# Refining a nanobody against an ABM domain-containing protein

The target is an ABM domain-containing protein from Pseudomonadota. Its site spans helices, strands and loops, mixing hydrophobic side chains with charged ones.

Target sequence: MDGREDMSKGAFVVIAEFRVKPDAMDAFLDAARDDARHSVQDEPGCQQFDVVRPETGNNVVFYEVYDDRQAFDDHLKTPHLDRFREAFPALIEEELPVRFLNRQWL

Starting nanobody: EVQLVESGGGLVQPGGSLTLSCAASGSTFIFNLMAWYRQAPGKKRELVAGITAGGRTKYMDSVKGRFTISRDNAKNSVYLQMNSLRAEDTAVYYCTASVGLSYKNPESAYWGQGTLVTVSS

All structures and changes in binding here are computed, not measured. Residues are numbered sequentially along each chain, without an antibody scheme. Each design makes one replacement in the incumbent, the best design so far, which is initially the starting nanobody.

## Ala53 to Glu

Swapping in Glu for Ala53 is predicted to leave the nanobody a far weaker binder. This CDR2 alanine rests against the target's Leu76, and the variant cannot be placed reliably. A large, charged side chain probably suits that hydrophobic contact poorly.

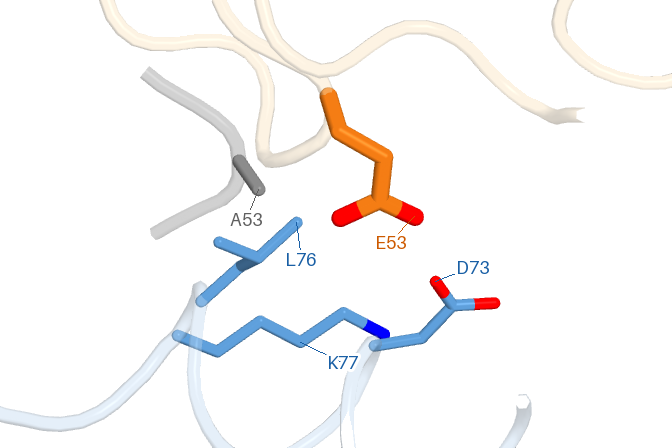
Ala53 to Glu, with the old side chain gray, the new one orange, and target residues Asp73, Leu76 and Lys77 blue. Each close-up shows one of several predicted models, with close polar atoms joined by dashes; a bond that most other predictions lack is treated as absent in the text.

## Asn105 to Asp

The thing to know about Asn105 to Asp is that it leaves the predicted interaction about the same. In CDR3, Asn105 hydrogen-bonds to the backbone of the target's Glu95, whereas Asp only grazes that residue. The bond seems dispensable, and the incumbent stays.

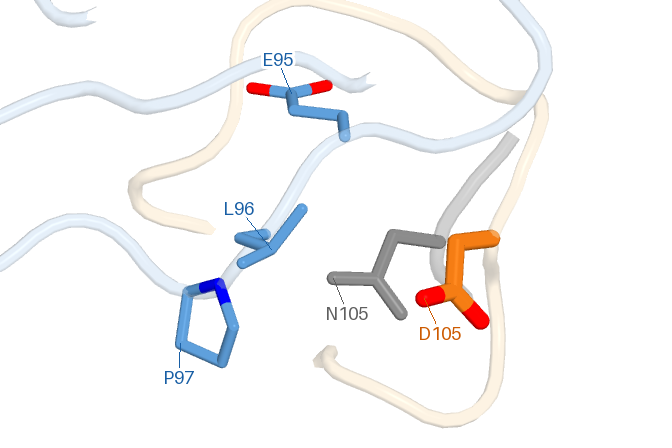
Asn105 to Asp beside the target's Glu95, Leu96 and Pro97.

## Ile30 to Tyr

For the Ile30 to Tyr variant, predicted binding deteriorates. Ile30, in CDR1, lies against the target's Asp73 and Lys77. The aromatic ring may be too bulky there, though no dependable complex emerges to show it.

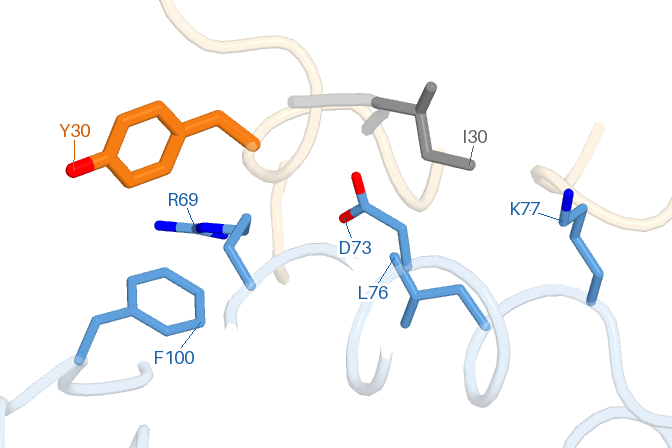
Ile30 to Tyr, overlaid on the earlier design's pose, near the target's Asp73, Leu76 and Lys77.

## Asn105 to Leu

Modelled binding under Asn105 to Leu is roughly preserved. Leucine cannot make the side-chain hydrogen bond to the target's Glu95 and leans against that residue instead. The trade appears even, so the incumbent keeps Asn.

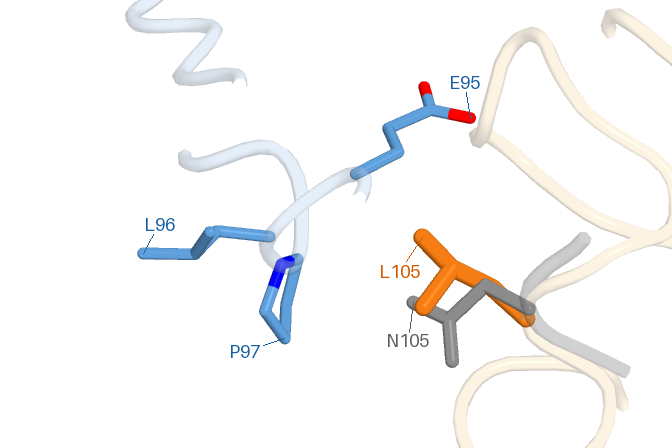
Asn105 to Leu beside the target's Glu95, Leu96 and Pro97.

## Asn105 to Ser

Swapping in Ser for Asn105 is expected to give about as good a binder. The short serine hardly reaches the target's Glu95, again suggesting that the original hydrogen bond adds little. The incumbent is unchanged.

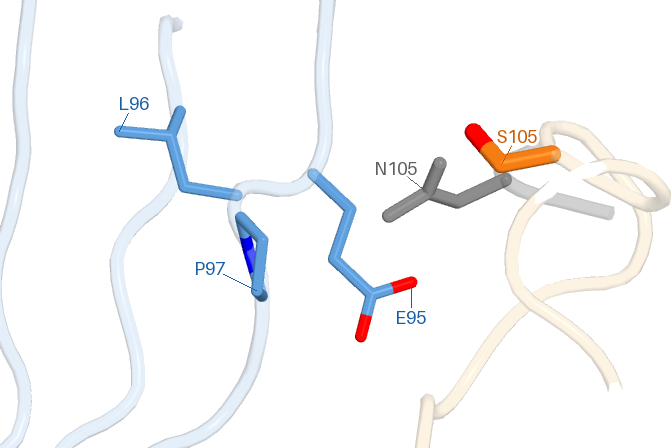
Asn105 to Ser with the target's Glu95, Leu96 and Pro97.

## Asn105 to Arg

Asn105 to Arg strengthens the predicted interaction, and this design becomes the incumbent. Arginine gives up the backbone hydrogen bond and only brushes the target's Glu94 and Glu95, but its positive charge may attract those acids from a distance.

Elsewhere, the binder's Thr52 gains hydrogen bonds to the target's Asp82 and Arg85, while its Leu101 loses contact with the target's Phe18 and Leu81. Some of the benefit could therefore come from the interface resettling.

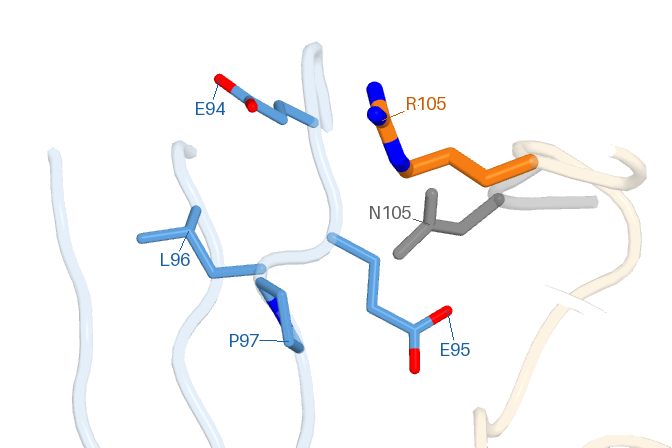
Asn105 to Arg near the target's Glu94, Glu95, Leu96 and Pro97.

## Thr52 to Asn

For the Thr52 to Asn variant, computed binding declines. Thr52, in CDR2, hydrogen-bonds to the target's Asp82 and Arg85. Asparagine still lies against Arg85 but makes neither bond, suggesting that its amide cannot reproduce the hydroxyl's geometry.

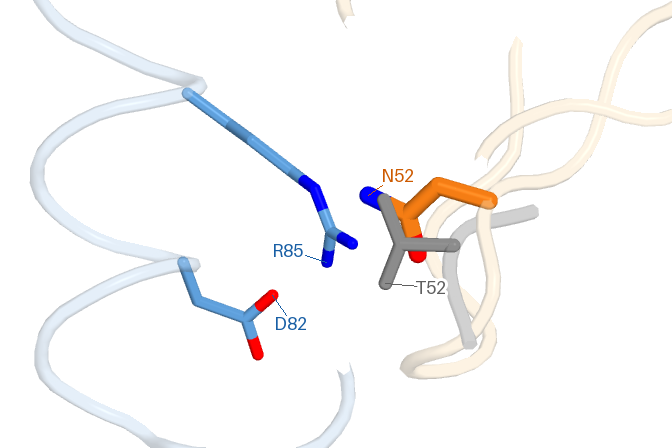
Thr52 to Asn with the target's Asp82 and Arg85.

## Ala53 to Ile

Predicted binding under Ala53 to Ile is severely impaired. Alanine touches the target's Leu76, while isoleucine yields no trustworthy arrangement. Since a hydrophobic replacement fails as the charged one does, size is the likelier problem.

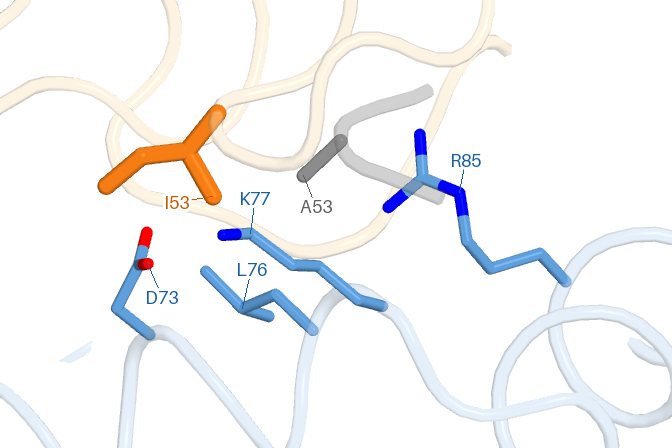
Ala53 to Ile among the target's Asp73, Leu76, Lys77 and Arg85.

## Gly54 to Glu

Swapping in Glu for Gly54 is predicted to give a much weaker binder. This CDR2 glycine skims the target's Leu76, Lys77, Asp82 and Arg85, and the variant's placement is uncertain. Glutamate may crowd these neighbours or disturb a turn that needs glycine.

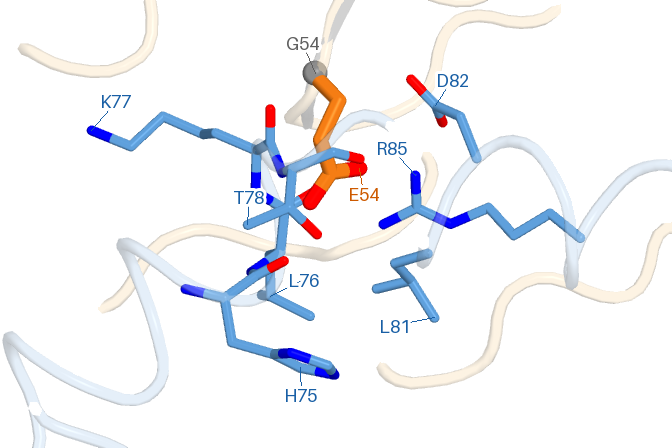
Gly54 to Glu, overlaid on the earlier design's pose, near the target's Leu76, Lys77, Asp82 and Arg85.

## Leu101 to Gly

The point about Leu101 to Gly is that it greatly weakens the modelled interaction. This CDR3 leucine nestles against the target's Phe84 and Phe88 and makes a backbone hydrogen bond to Glu95. Glycine gives no credible complex, probably because it removes hydrophobic packing and loosens the loop.

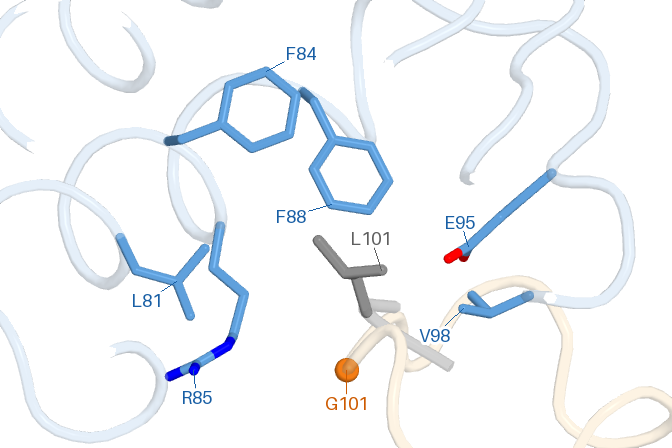
Leu101 to Gly near the target's Phe84, Phe88 and Glu95.

## Phe31 to Glu

For the Phe31 to Glu variant, predicted binding deteriorates sharply. Phe31, in CDR1, has only glancing contact with the target's Leu76, and the variant cannot be positioned with confidence. The contacts do not explain the loss; the ring may support the nanobody's own loops.

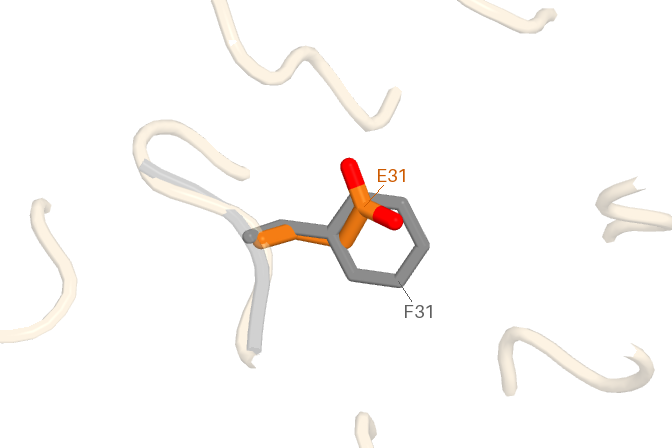
Phe31 to Glu, with no target residue close enough to draw.

## Arg56 to Ser

Computed binding under Arg56 to Ser is improved, and Ser56 joins Arg105 in the incumbent. The CDR2 arginine lies against the target's Asp82 and Glu86, forming a salt bridge with the latter. Serine instead hydrogen-bonds to Asp82. A salt bridge carries costs in shedding water and immobilizing a long side chain, which may make the compact contact the better bargain.

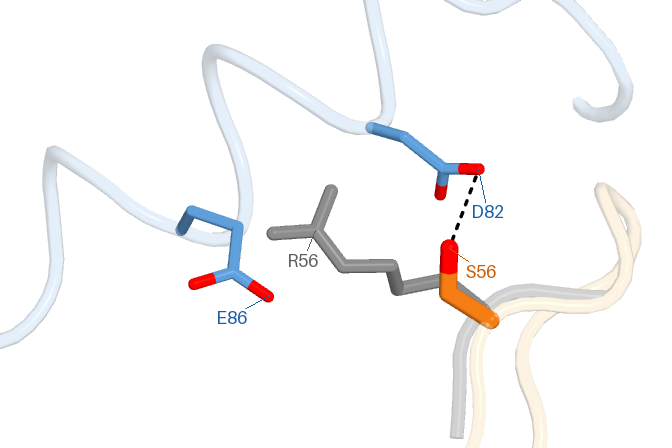
Arg56 to Ser with the target's Asp82 and Glu86.

## Leu101 to Ile

Swapping in Ile for Leu101 is expected to leave a far weaker binder. Isoleucine keeps the contacts with the target's Phe84 and Phe88 and the backbone bond to Glu95, trading packing against Glu95 for Phe18. The binder's Lys104 even gains a hydrogen bond to the backbone of the target's Ile92. These contacts do not account for the drop, though branching next to the backbone might strain the loop.

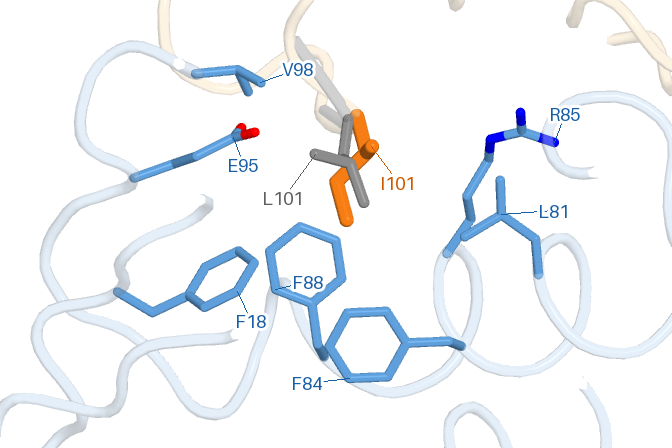
Leu101 to Ile among the target's Phe18, Phe84, Phe88 and Glu95.

## Gly100 to Lys

The thing to know about Gly100 to Lys is that it drastically weakens the predicted interaction. This CDR3 glycine lightly touches the target's Glu95 and Val98, and the variant finds no convincing fit. Despite the nearby acid, there may be no room for lysine.

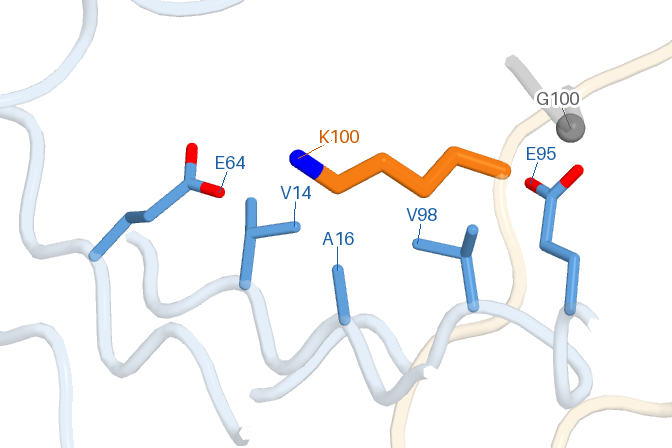
Gly100 to Lys, overlaid on the earlier design's pose, near the target's Ala16, Glu95 and Val98.

## Thr52 to Ser

For the Thr52 to Ser variant, predicted binding improves, and the incumbent now carries Ser52, Ser56 and Arg105. Serine retains the hydrogen bonds to the target's Asp82 and Arg85 and still rests on Arg85. The binder's Ser56 exchanges its hydrogen bond to Asp82 for packing, and its Arg105 settles against the target's Glu95. Dropping the methyl while keeping the hydroxyl may allow an easier fit.

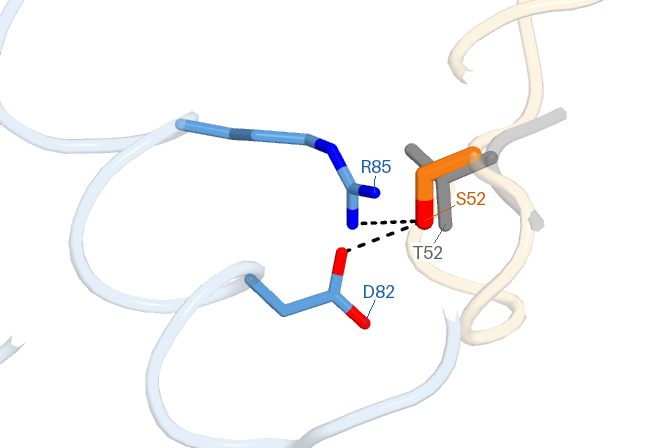
Thr52 to Ser with the target's Asp82 and Arg85.

## Gly55 to Leu

Modelled binding under Gly55 to Leu is essentially preserved, and the incumbent keeps Gly. Either residue at this CDR2 position only grazes the target's Asp82, so the added bulk probably points toward solvent.

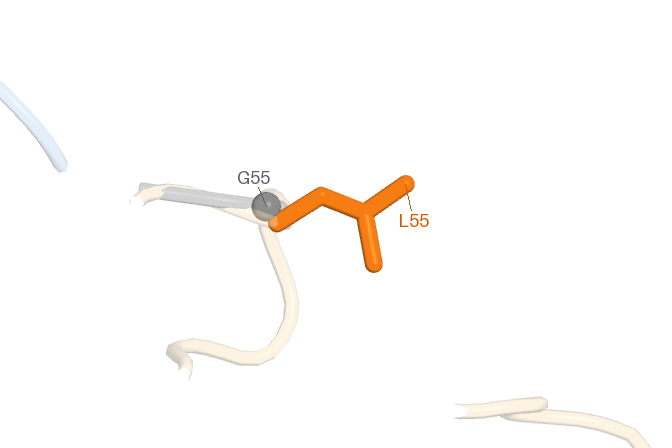
Gly55 to Leu, with no target residue near enough to draw.

## Phe29 to Asp

Swapping in Asp for Phe29 is predicted to give a comparable binder, so the incumbent stands. In CDR1, Phe29 rests on the target's Arg69. Aspartate keeps that contact and adds a salt bridge, but sits near the target's like-charged Asp73, to which the binder's Ile30 loses a backbone hydrogen bond. Gains and losses plausibly cancel.

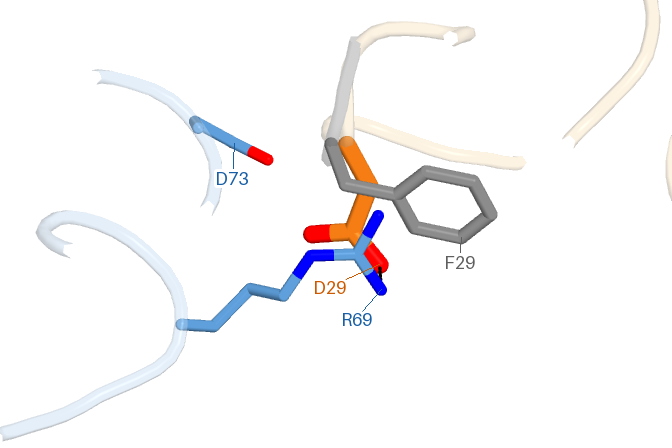
Phe29 to Asp with the target's Arg69 and Asp73.

## Gly100 to Arg

Gly100 to Arg greatly weakens the computed interaction. Glycine just reaches the target's Glu95 and Val98, whereas arginine leaves the binding geometry unresolved. As with lysine, a long, positive side chain may not fit, or the loop may need glycine's flexibility.

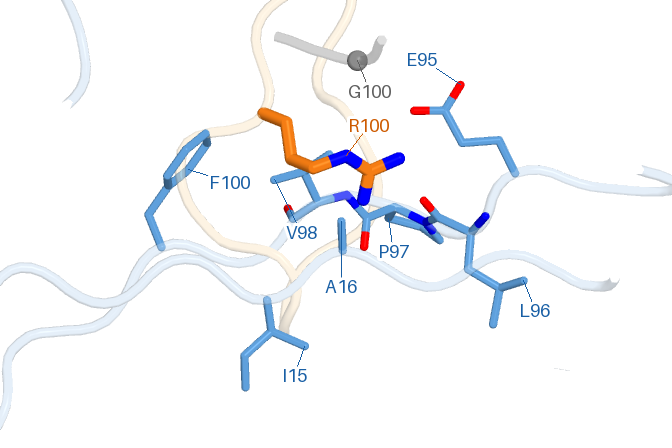
Gly100 to Arg, overlaid on the earlier design's pose, near the target's Ala16, Glu95 and Val98.

## Arg105 to Gly

For the Arg105 to Gly variant, predicted binding deteriorates. In the incumbent, Arg105 lies against the target's Glu95 and Pro97. Glycine makes no lasting contact, and the binder's Lys104 also loses its packing against the target's Pro89 and Ile92. Arginine may thus help hold this stretch of CDR3 in place.

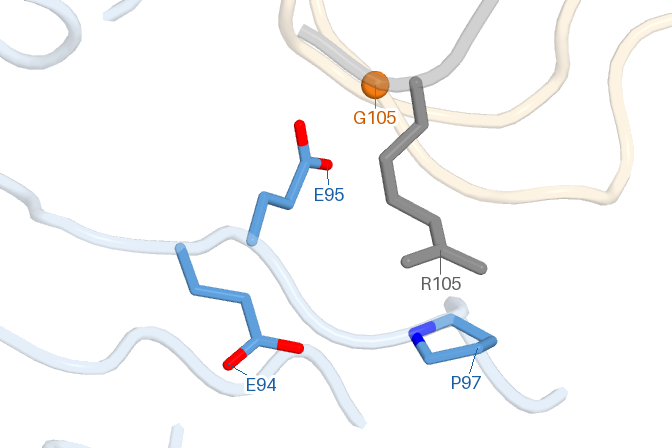
Arg105 to Gly near the target's Glu94, Glu95 and Pro97.

## What this target wants

The best design combines Thr52 to Ser, Arg56 to Ser and Asn105 to Arg. It is predicted to bind far better than the starting nanobody, and its interface is modelled with confidence.

Final nanobody: EVQLVESGGGLVQPGGSLTLSCAASGSTFIFNLMAWYRQAPGKKRELVAGISAGGSTKYMDSVKGRFTISRDNAKNSVYLQMNSLRAEDTAVYYCTASVGLSYKRPESAYWGQGTLVTVSS

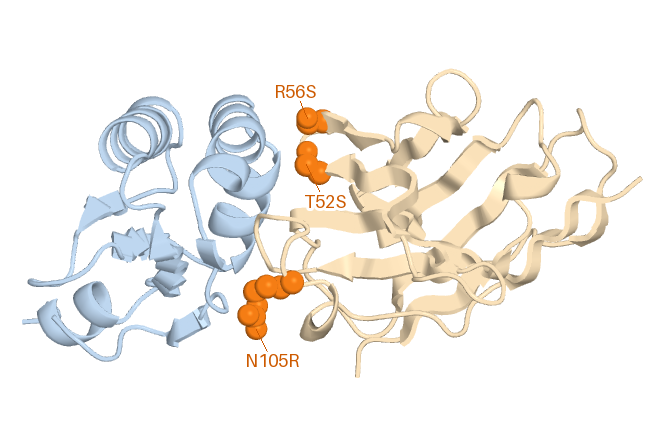
The whole final complex, with the target pale blue, the binder pale orange, and side chains that differ from the start as orange spheres.

In CDR3, the predictions favor leucine at 101 against the target's Phe84 and Phe88, glycine at 100, and arginine at 105 beside the target's Glu95 and Pro97. The binder's Val99, Ser102 and Lys104 also contact the target, but are untested.

In CDR2, they favor small residues: serines at 52 and 56 for hydrogen bonds with the target's Asp82, Arg85 and Glu86, alanine at 53 against its Leu76, and glycine at 54. In CDR1, they favor keeping Ile30 and Phe31, next to the untested Asn32, which hydrogen-bonds to the target's Arg85. Asp at binder position 29 and Leu at 55 are tolerated without predicted gain.

The predictions argue against large side chains at binder positions 53, 54 and 100, Tyr at 30, Glu at 31, Asn at 52 and Gly at 105. At 101 they disfavor both removing the side chain and a replacement as conservative as isoleucine.